# Fitting an antibody to a clostridial cysteine-rich domain

A protein surface that mixes hydrophobic side chains with charged and polar ones poses a chemical problem: a binder must displace water from it while compensating for the hydrogen bonds that water supplied. Here that surface belongs to a cysteine-rich VLP domain-containing protein from Clostridia, and the binder is an antibody Fv. Every structure and binding outcome below is computed, and none is measured.

Target sequence: MLKITPKQRTKINALVRRACCNCYKGNCLLLDDGEETKCVQLISRYGIYCNYFLKAVLPAEKELYAEILKQNGVIG

Starting antibody: VH: QVQLQQWGAGLLKPSETLSLTCAVYGGTFRSYFWSWIRQPPGKGLEWIGEIVSSGTAIYNPSLKSRVTMSVDTSKNQFSLKVSSVTAADTAVYFCARGHRLYGGFDVWGKGTTVTVSS VL: QSVLTQPPSASGTPGQRVSISCSGSSSNIRHHDVWWYQQLPGTAPKLLIFQNNKRPSGVPDRFSGSKSGTSASLAISGLRSEDEADYYCAAIDLILVLRVFGTGTKVTVL

The two are predicted to dock like this:
């Protein structure tokens, strides 16, 4: 799991709300199986938990993604 | 039990467009992502891409220029198109269900053999 | 070079333990969960292990997964003739930003 800082979490939460096509009023339409389900990435404190966000949303924010990868030792 | 049924043309000529459809029975279409994976004869598995019920898709970069996926939520179906096929596209094509959070493919179609003639 | 490398084959007699390695890197296995799939001859793959070491319902406990550093391992204890299949590891590569499957390992029961 990629770990994040509190400042990165703030940026990630903003990114989820404005750019994740499954995010609606803080809930995840993809996890909704008849009951409203909060976005697991929005409630996460320590890392990148949502595989969809990791693949489909976060990489488009190139500077933030590179910062997170470098911090976690994935890149130099 | 969730089941995936897949169909499409199995014999193509070079330059044609491959088109496959997968229907989802016995489960929720919205709660998962829907994927296509292929396997050339005698070879390993290659992920082609995935799509969610909103129509947003992610493709394998090596195939992205030739691949389009779509959904029909009224029929609980998703589809794959691969344009400009060559012999290298000969494979068994599987549709599969993936859990958005855990990411594993926990339900698979039976496969469709696609042969591109020379 | 394949992103996730497995031995091409492994073999054992009934009752033995067989282990399959999956060698990756810091861009995949080190920082992301590993899946394992079993593919019986002529059939679709079946999810065998998720989240490195968890088994779906219906998968026997003689199948176990682990990972350490940039490598993962699948172990089959109490090998049975029905375990003769191809086995694939899988992960997300964080640099390529895609799902990758391992090269596959054919397990033969002697």
């Amino acid at each position: 799991m990629l770990k994040i800082t509190p400042k990165q979490r703030t940026k990630i939460n903003a990114l989820v709300r404005r750019a994740c096509c499954n995010c609606y009023k803080g809930n995840c339409l993809l996890l909704d199986d008849g009951e409203e389900t909060k976005c697991v990435q929005l409630i996460s404190r320590y890392g990148i938990y949502c595989n969809y966000f990791l693949k489909a949303v976060l990489p488009a924010e190139k500077e933030l993604y590179a910062e997170i990868l470098k911090q976690n030792g994935v890149i130099g | 039990q969730v089941q995936l049924q897949q169909w499409g043309a199995g014999l193509l000529k070079p330059s044609e467009t491959l088109s496959l459809t997968c229907a989802v029975y016995g489960g929720t279409f919205r709660s998962y992502f829907w994927s296509w994976i292929r396997q050339p004869p005698g070879k390993g598995l290659e992920w082609i891409g995935e799509i969610v019920s909103s129509g947003t898709a992610i493709y394998n970069p090596s195939l992205k220029s030739r691949v389009t996926m779509s959904v029909d939520t009224s029929k609980n179906q998703f589809s794959l198109k691969v344009s400009s096929v060559t012999a290298a596209d000969t494979a068994v094509y599987f549709c599969a269900r993936g859990h958005r959070l855990y990411g594993g493919f926990d339900v698979w179609g039976k496969g469709t053999t696609v042969t591109v003639s020379s | 070079q394949s992103v996730l490398t497995q031995p091409p084959s492994a073999s054992g007699t009934p009752g033995q333990r067989v282990s399959i390695s999956c060698s990756g890197s810091s861009s995949n296995i080190r920082h992301h969960d590993v899946w394992w799939y079993q593919q019986l001859p002529g059939t679709a793959p079946k999810l065998l292990i998720f989240q490195n070491n968890k088994r779906p319902s219906g998968v026997p406990d003689r199948f176990s997964g682990s990972k350490s550093g940039t490598s993962a391992s699948l172990a089959i204890s109490g090998l049975r003739s029905e375990d003769e299949a191809d086995y694939y590891c899988a992960a997300i590569d964080l640099i390529l930003v895609l799902r990758v499957f391992g090269t596959g390992t054919k397990v033969t029961v002697l």

Antibody residues are marked HC (heavy chain) or LC (light chain), and all others belong to the target. Numbering is sequential along each chain. Each mutant is built from and compared with the current lead, initially the starting antibody.

## 1. LC L94Y

LC L94Y gives a predicted loss. LC Leu94, in CDR-L3, rests against target Leu2 and Leu54, and its backbone hydrogen bonds to Tyr65. The mutant cannot be placed reliably on the target, so its contacts are unknown. Tyrosine's larger, polar-tipped ring may fit this hydrophobic patch poorly.

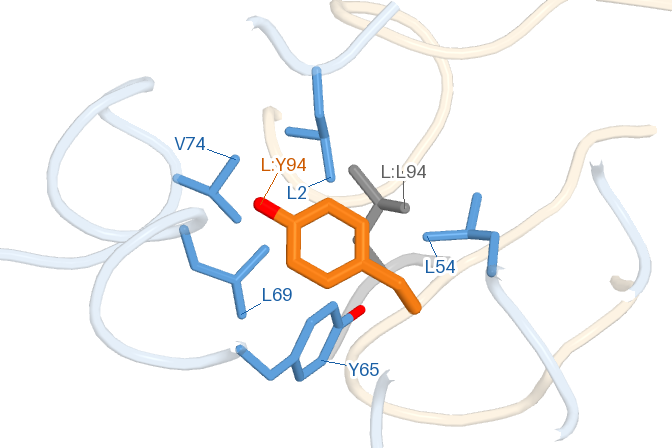
LC L94Y overlaid on the earlier pose, with the old side chain gray, the new one orange, and target Leu2, Leu54, Tyr65, Leu69 and Val74 blue. Each close-up shows one of several predicted models, with close polar atoms joined by dashes; some don't hold up in repeat predictions, and the text doesn't count them.

## 2. LC S26A and LC L94I

Pairing LC S26A with LC L94I also produces a predicted loss. LC Ser26, in CDR-L1, only grazes target Gly73 and Val74, while LC Leu94 meets Leu2 and Leu54. Isoleucine branches closer to the backbone and might disturb that fit, but the mutant's pose is uncertain and either mutation could be responsible.

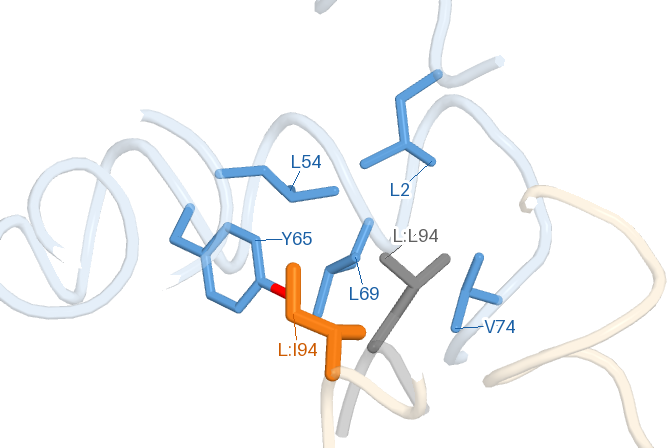
LC L94I overlaid on the earlier pose, near target Leu2, Leu54 and Tyr65.

## 3. LC I92D

A predicted loss follows LC I92D. The isoleucine, in CDR-L3, lies against target Asn51 and Lys55. Aspartate could in principle pair with the lysine, but no dependable pose emerges. Losing nonpolar surface and stripping water from a short carboxylate may outweigh any attraction.

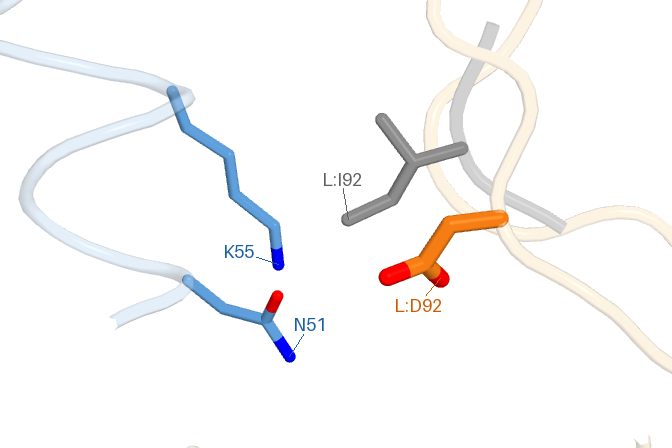
LC I92D beside target Asn51 and Lys55.

## 4. HC R100L

HC R100L brings a large predicted gain and becomes the current lead. The arginine, in CDR-H3, lies against target Leu30 and Leu31, and the leucine keeps the Leu30 contact. The likely benefit is that a charge no longer sits on a hydrophobic surface.

Neighbouring contacts also shift. HC Ser31 trades its hydrogen bond to the Asp32 backbone for a backbone-to-backbone bond with Leu30, and HC Phe33 settles against Asn51 and Lys55. HC Thr56 leaves Cys21, and LC Ile92 loosens from Asn51.

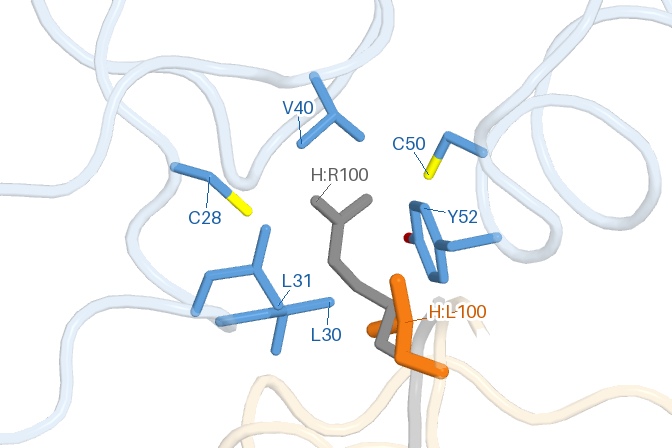
HC R100L among target Leu30, Leu31 and Tyr52.

## 5. HC F33R and HC Y102D

Together, HC F33R and HC Y102D cause a large predicted loss. HC Phe33, in CDR-H1, covers target Asn51, Tyr52 and Lys55, whereas arginine finds no lasting contact. HC position 102 has none before or after. Hydrogen bonds from HC Thr56 to Tyr52 and LC His32 to Asn51 also disappear. Lost aromatic packing is a plausible cause, though the aspartate could affect CDR-H3 indirectly.

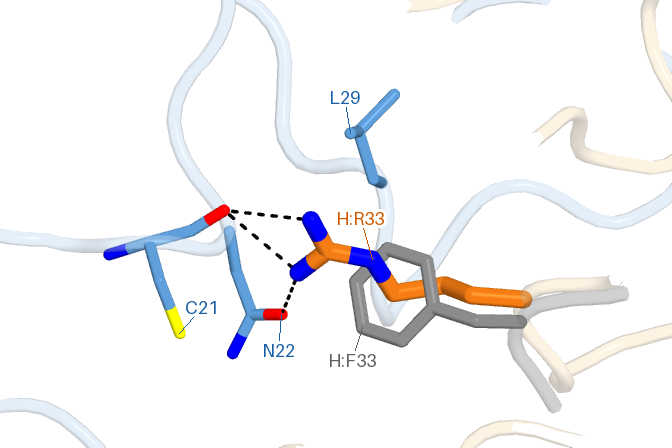
HC F33R with the old binder overlaid on the new pose, near target Cys21, Asn22 and Leu29.

## 6. HC L101Y and LC S27L

The mutant carrying HC L101Y and LC S27L shows a large predicted loss. HC Leu101 nestles among target Leu31, Val40 and Cys50. Tyrosine keeps only the Val40 contact and the backbone hydrogen bond to Asn51, suggesting that its ring suits this patch poorly. LC position 27 skims Val74 either way, but nearby LC His31 loses its packing against Asn72, so both mutations may contribute.

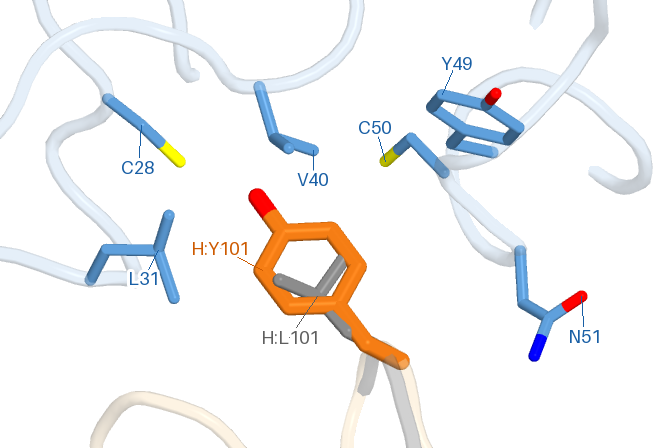
HC L101Y with target Leu31, Val40, Cys50 and Asn51.

## 7. HC T28S and HC S54R

HC T28S with HC S54R leaves predicted binding about level, and neither is carried forward. HC Ser28 keeps threonine's hydrogen bond to target Asp33 but loses its packing there. In CDR-H2, HC Arg54 retains serine's bond to Asn22, adds one to the Cys21 backbone, and lies along Asn22, Leu29 and Leu30. The cost of immobilizing a long side chain may offset these additions.

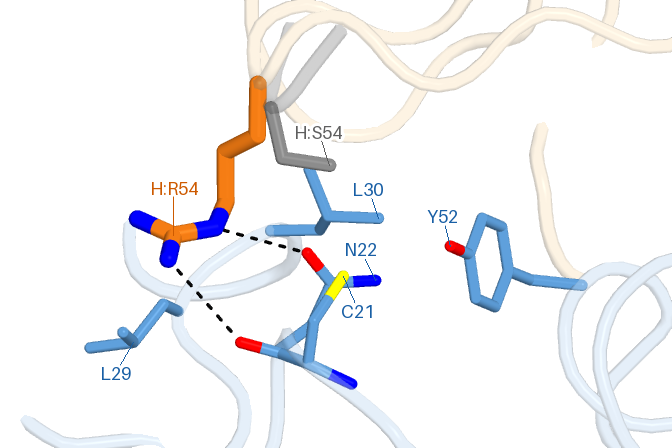
HC S54R near target Cys21, Asn22, Leu29 and Leu30.

## 8. LC I92H

For LC I92H, the result is a predicted loss. In the current lead, the isoleucine only brushes target Asn51 and Lys55. Histidine presses against Lys55, while HC Phe33 and LC Val97 lose that contact and LC His32 loses its hydrogen bond to Asn51. New contacts, including LC Leu94 with Leu69, apparently do not compensate. In these surroundings, the ring may compete with its neighbours.

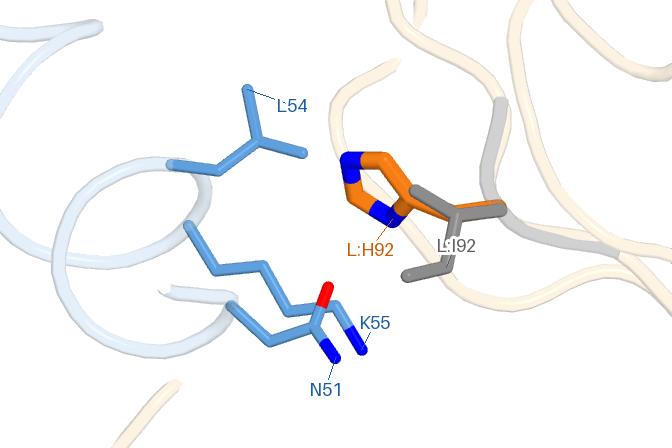
LC I92H beside target Asn51, Leu54 and Lys55.

## 9. LC S26Y and LC L94V

Combining LC S26Y and LC L94V yields a predicted loss. In the current lead, LC Ser26 hydrogen bonds to the backbone of target Val74, and tyrosine gives up that bond. LC Val94 preserves leucine's contacts and adds Leu69. The missing bond may matter, as may valine's smaller volume, but the pair does not separate them.

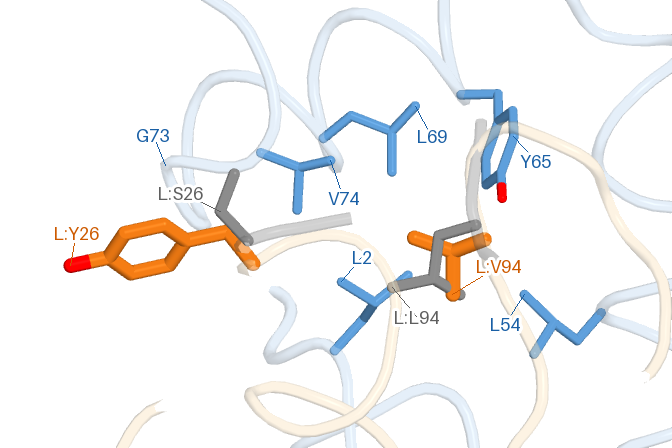
LC L94V and LC S26Y with target Leu2, Leu54, Leu69, Gly73 and Val74.

## 10. HC L101H

HC L101H registers a predicted loss. Histidine still touches target Leu31, Val40 and Cys50 and also reaches Tyr49, but the backbone hydrogen bond to Asn51 is gone. Taken with mutant 6, this suggests that the patch prefers an aliphatic side chain to a ring bearing polar atoms.

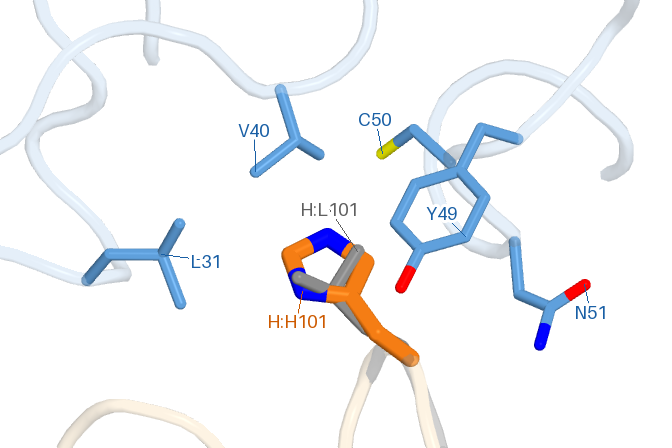
HC L101H among target Leu31, Val40, Tyr49, Cys50 and Asn51.

## 11. LC I92W and LC L94P

With LC I92W and LC L94P comes a large predicted loss. Beforehand, LC Ile92 lightly touches target Asn51 and Lys55, and LC Leu94 contacts Leu2, Leu54 and Val74. The mutant has no trustworthy pose to explain the result. Tryptophan may crowd the loop, while proline, which is rigid and lacks a backbone NH, could disrupt the hydrogen bond to Tyr65.

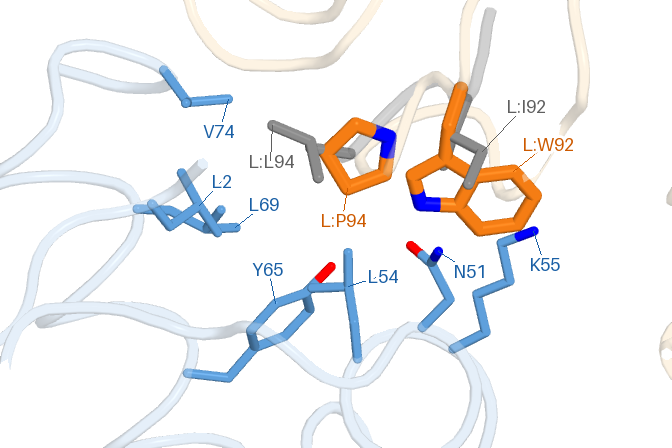
LC L94P and LC I92W near target Leu2, Asn51, Leu54, Lys55 and Tyr65.

## 12. HC T56N and LC S27G

HC T56N and LC S27G make little predicted difference, so the current lead stays. Asparagine reproduces threonine's hydrogen bond and packing with target Tyr52, and glycine, like serine, hardly meets Val74. Either small polar side chain seems adequate at HC position 56.

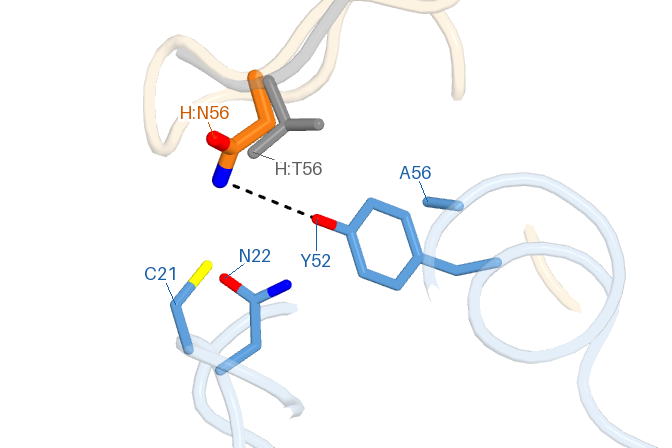
HC T56N with target Cys21, Asn22, Tyr52 and Ala56.

## 13. HC T28S and LC R99E

HC T28S plus LC R99E delivers a predicted gain, and both enter the current lead. LC Arg99, in CDR-L3, holds a positive charge near target Lys55, and glutamate replaces that repulsion with a salt bridge. HC Ser28 loses threonine's hydrogen bond and only grazes Asp33. The charge reversal is therefore the likelier cause, although it is not tested alone.

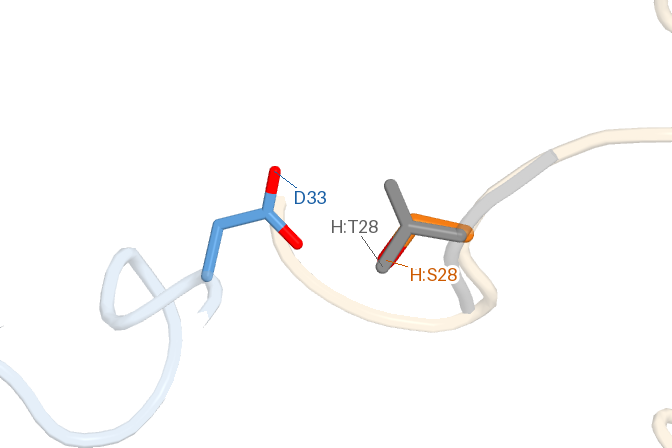
HC T28S beside target Asp33.

## 14. LC H32N and LC I92H

Introducing LC H32N with LC I92H gives a predicted gain, and both are carried forward. LC Asn32 gives up histidine's hydrogen bond to target Asn51 and just brushes Met1 and Leu54. LC His92 keeps isoleucine's Lys55 contact and adds Leu54. Elsewhere, HC Leu100 gains Leu31 and LC Leu94 gains Leu69, while LC Val97 leaves Lys55.

LC I92H alone is a predicted loss in mutant 8, so context appears to matter. The smaller LC Asn32 may make room for the ring, or LC Glu99 may suit it better than arginine. LC H32N could also help in its own right.

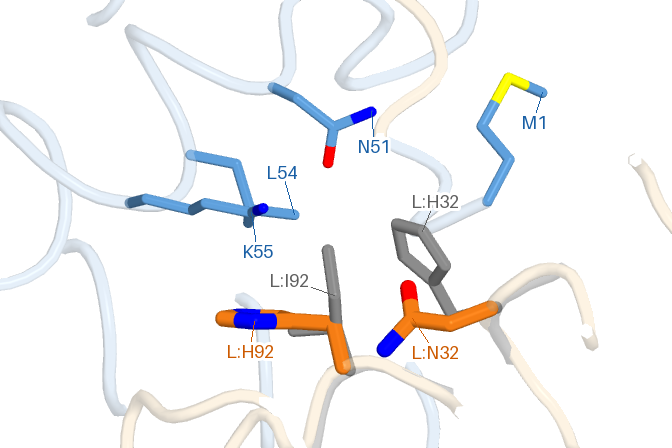
LC I92H and LC H32N with target Met1, Asn51, Leu54 and Lys55.

## 15. HC S54R and LC H92Q

HC S54R combined with LC H92Q ends in a predicted loss. The arginine again adds contacts with target Cys21, Leu29 and Leu30. Glutamine keeps Lys55 but loses Leu54, while LC His31 slips from Leu2 and LC Leu94 from Leu69. Because HC S54R belongs to a neutral pair in mutant 7, removing the histidine ring is the more probable cause.

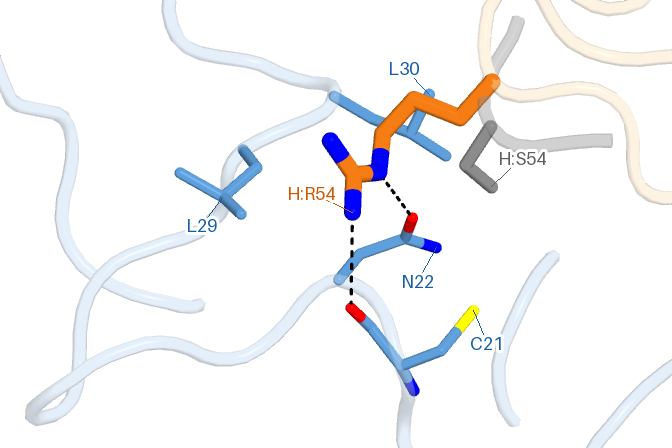
HC S54R beside target Cys21, Asn22, Leu29 and Leu30.

## The resulting design

Mutant 14 is the best overall, with a large predicted gain over the start. It carries HC T28S and HC R100L, together with LC H32N, LC I92H and LC R99E.

Final antibody: VH: QVQLQQWGAGLLKPSETLSLTCAVYGGSFRSYFWSWIRQPPGKGLEWIGEIVSSGTAIYNPSLKSRVTMSVDTSKNQFSLKVSSVTAADTAVYFCARGHLLYGGFDVWGKGTTVTVSS VL: QSVLTQPPSASGTPGQRVSISCSGSSSNIRHNDVWWYQQLPGTAPKLLIFQNNKRPSGVPDRFSGSKSGTSASLAISGLRSEDEADYYCAAHDLILVLEVFGTGTKVTVL

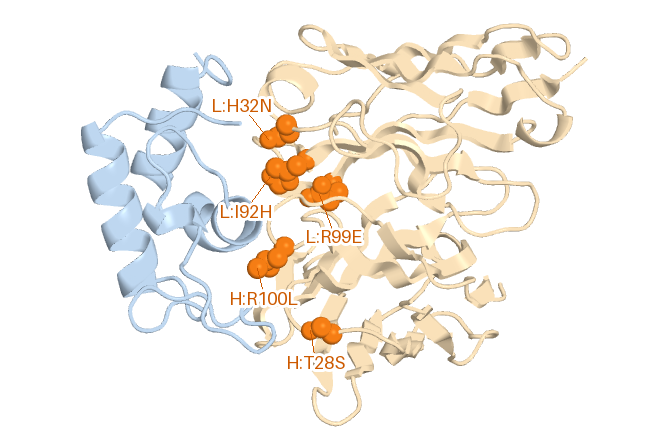
The final complex, with the target pale blue, the antibody pale orange, and side chains that differ from the start as orange spheres.

## What this target wants from a binder

The predictions favor aliphatic side chains on the hydrophobic patches. HC Leu100 and HC Leu101 cover target Leu30, Leu31, Val40 and Cys50, while LC Leu94 meets Leu2, Leu54, Leu69 and Val74. Their backbones also hydrogen bond to Tyr52, Asn51 and Tyr65, respectively.

Around target Lys55, the favored arrangement combines acids and rings: salt bridges from HC Glu50 and LC Glu99, with packing from HC Phe33 and LC His92. That histidine is supported only alongside LC Asn32 and LC Glu99. Small hydrogen-bonding side chains appear sufficient at HC positions 28, 54 and 56.

The predictions argue against arginine on the Leu30 patch or near Lys55, polar rings at HC position 101, aspartate at LC position 92, and the tested replacements for LC Leu94, though several of these lessons rest on paired mutations. They also caution against adding contacts at the expense of existing packing and backbone hydrogen bonds.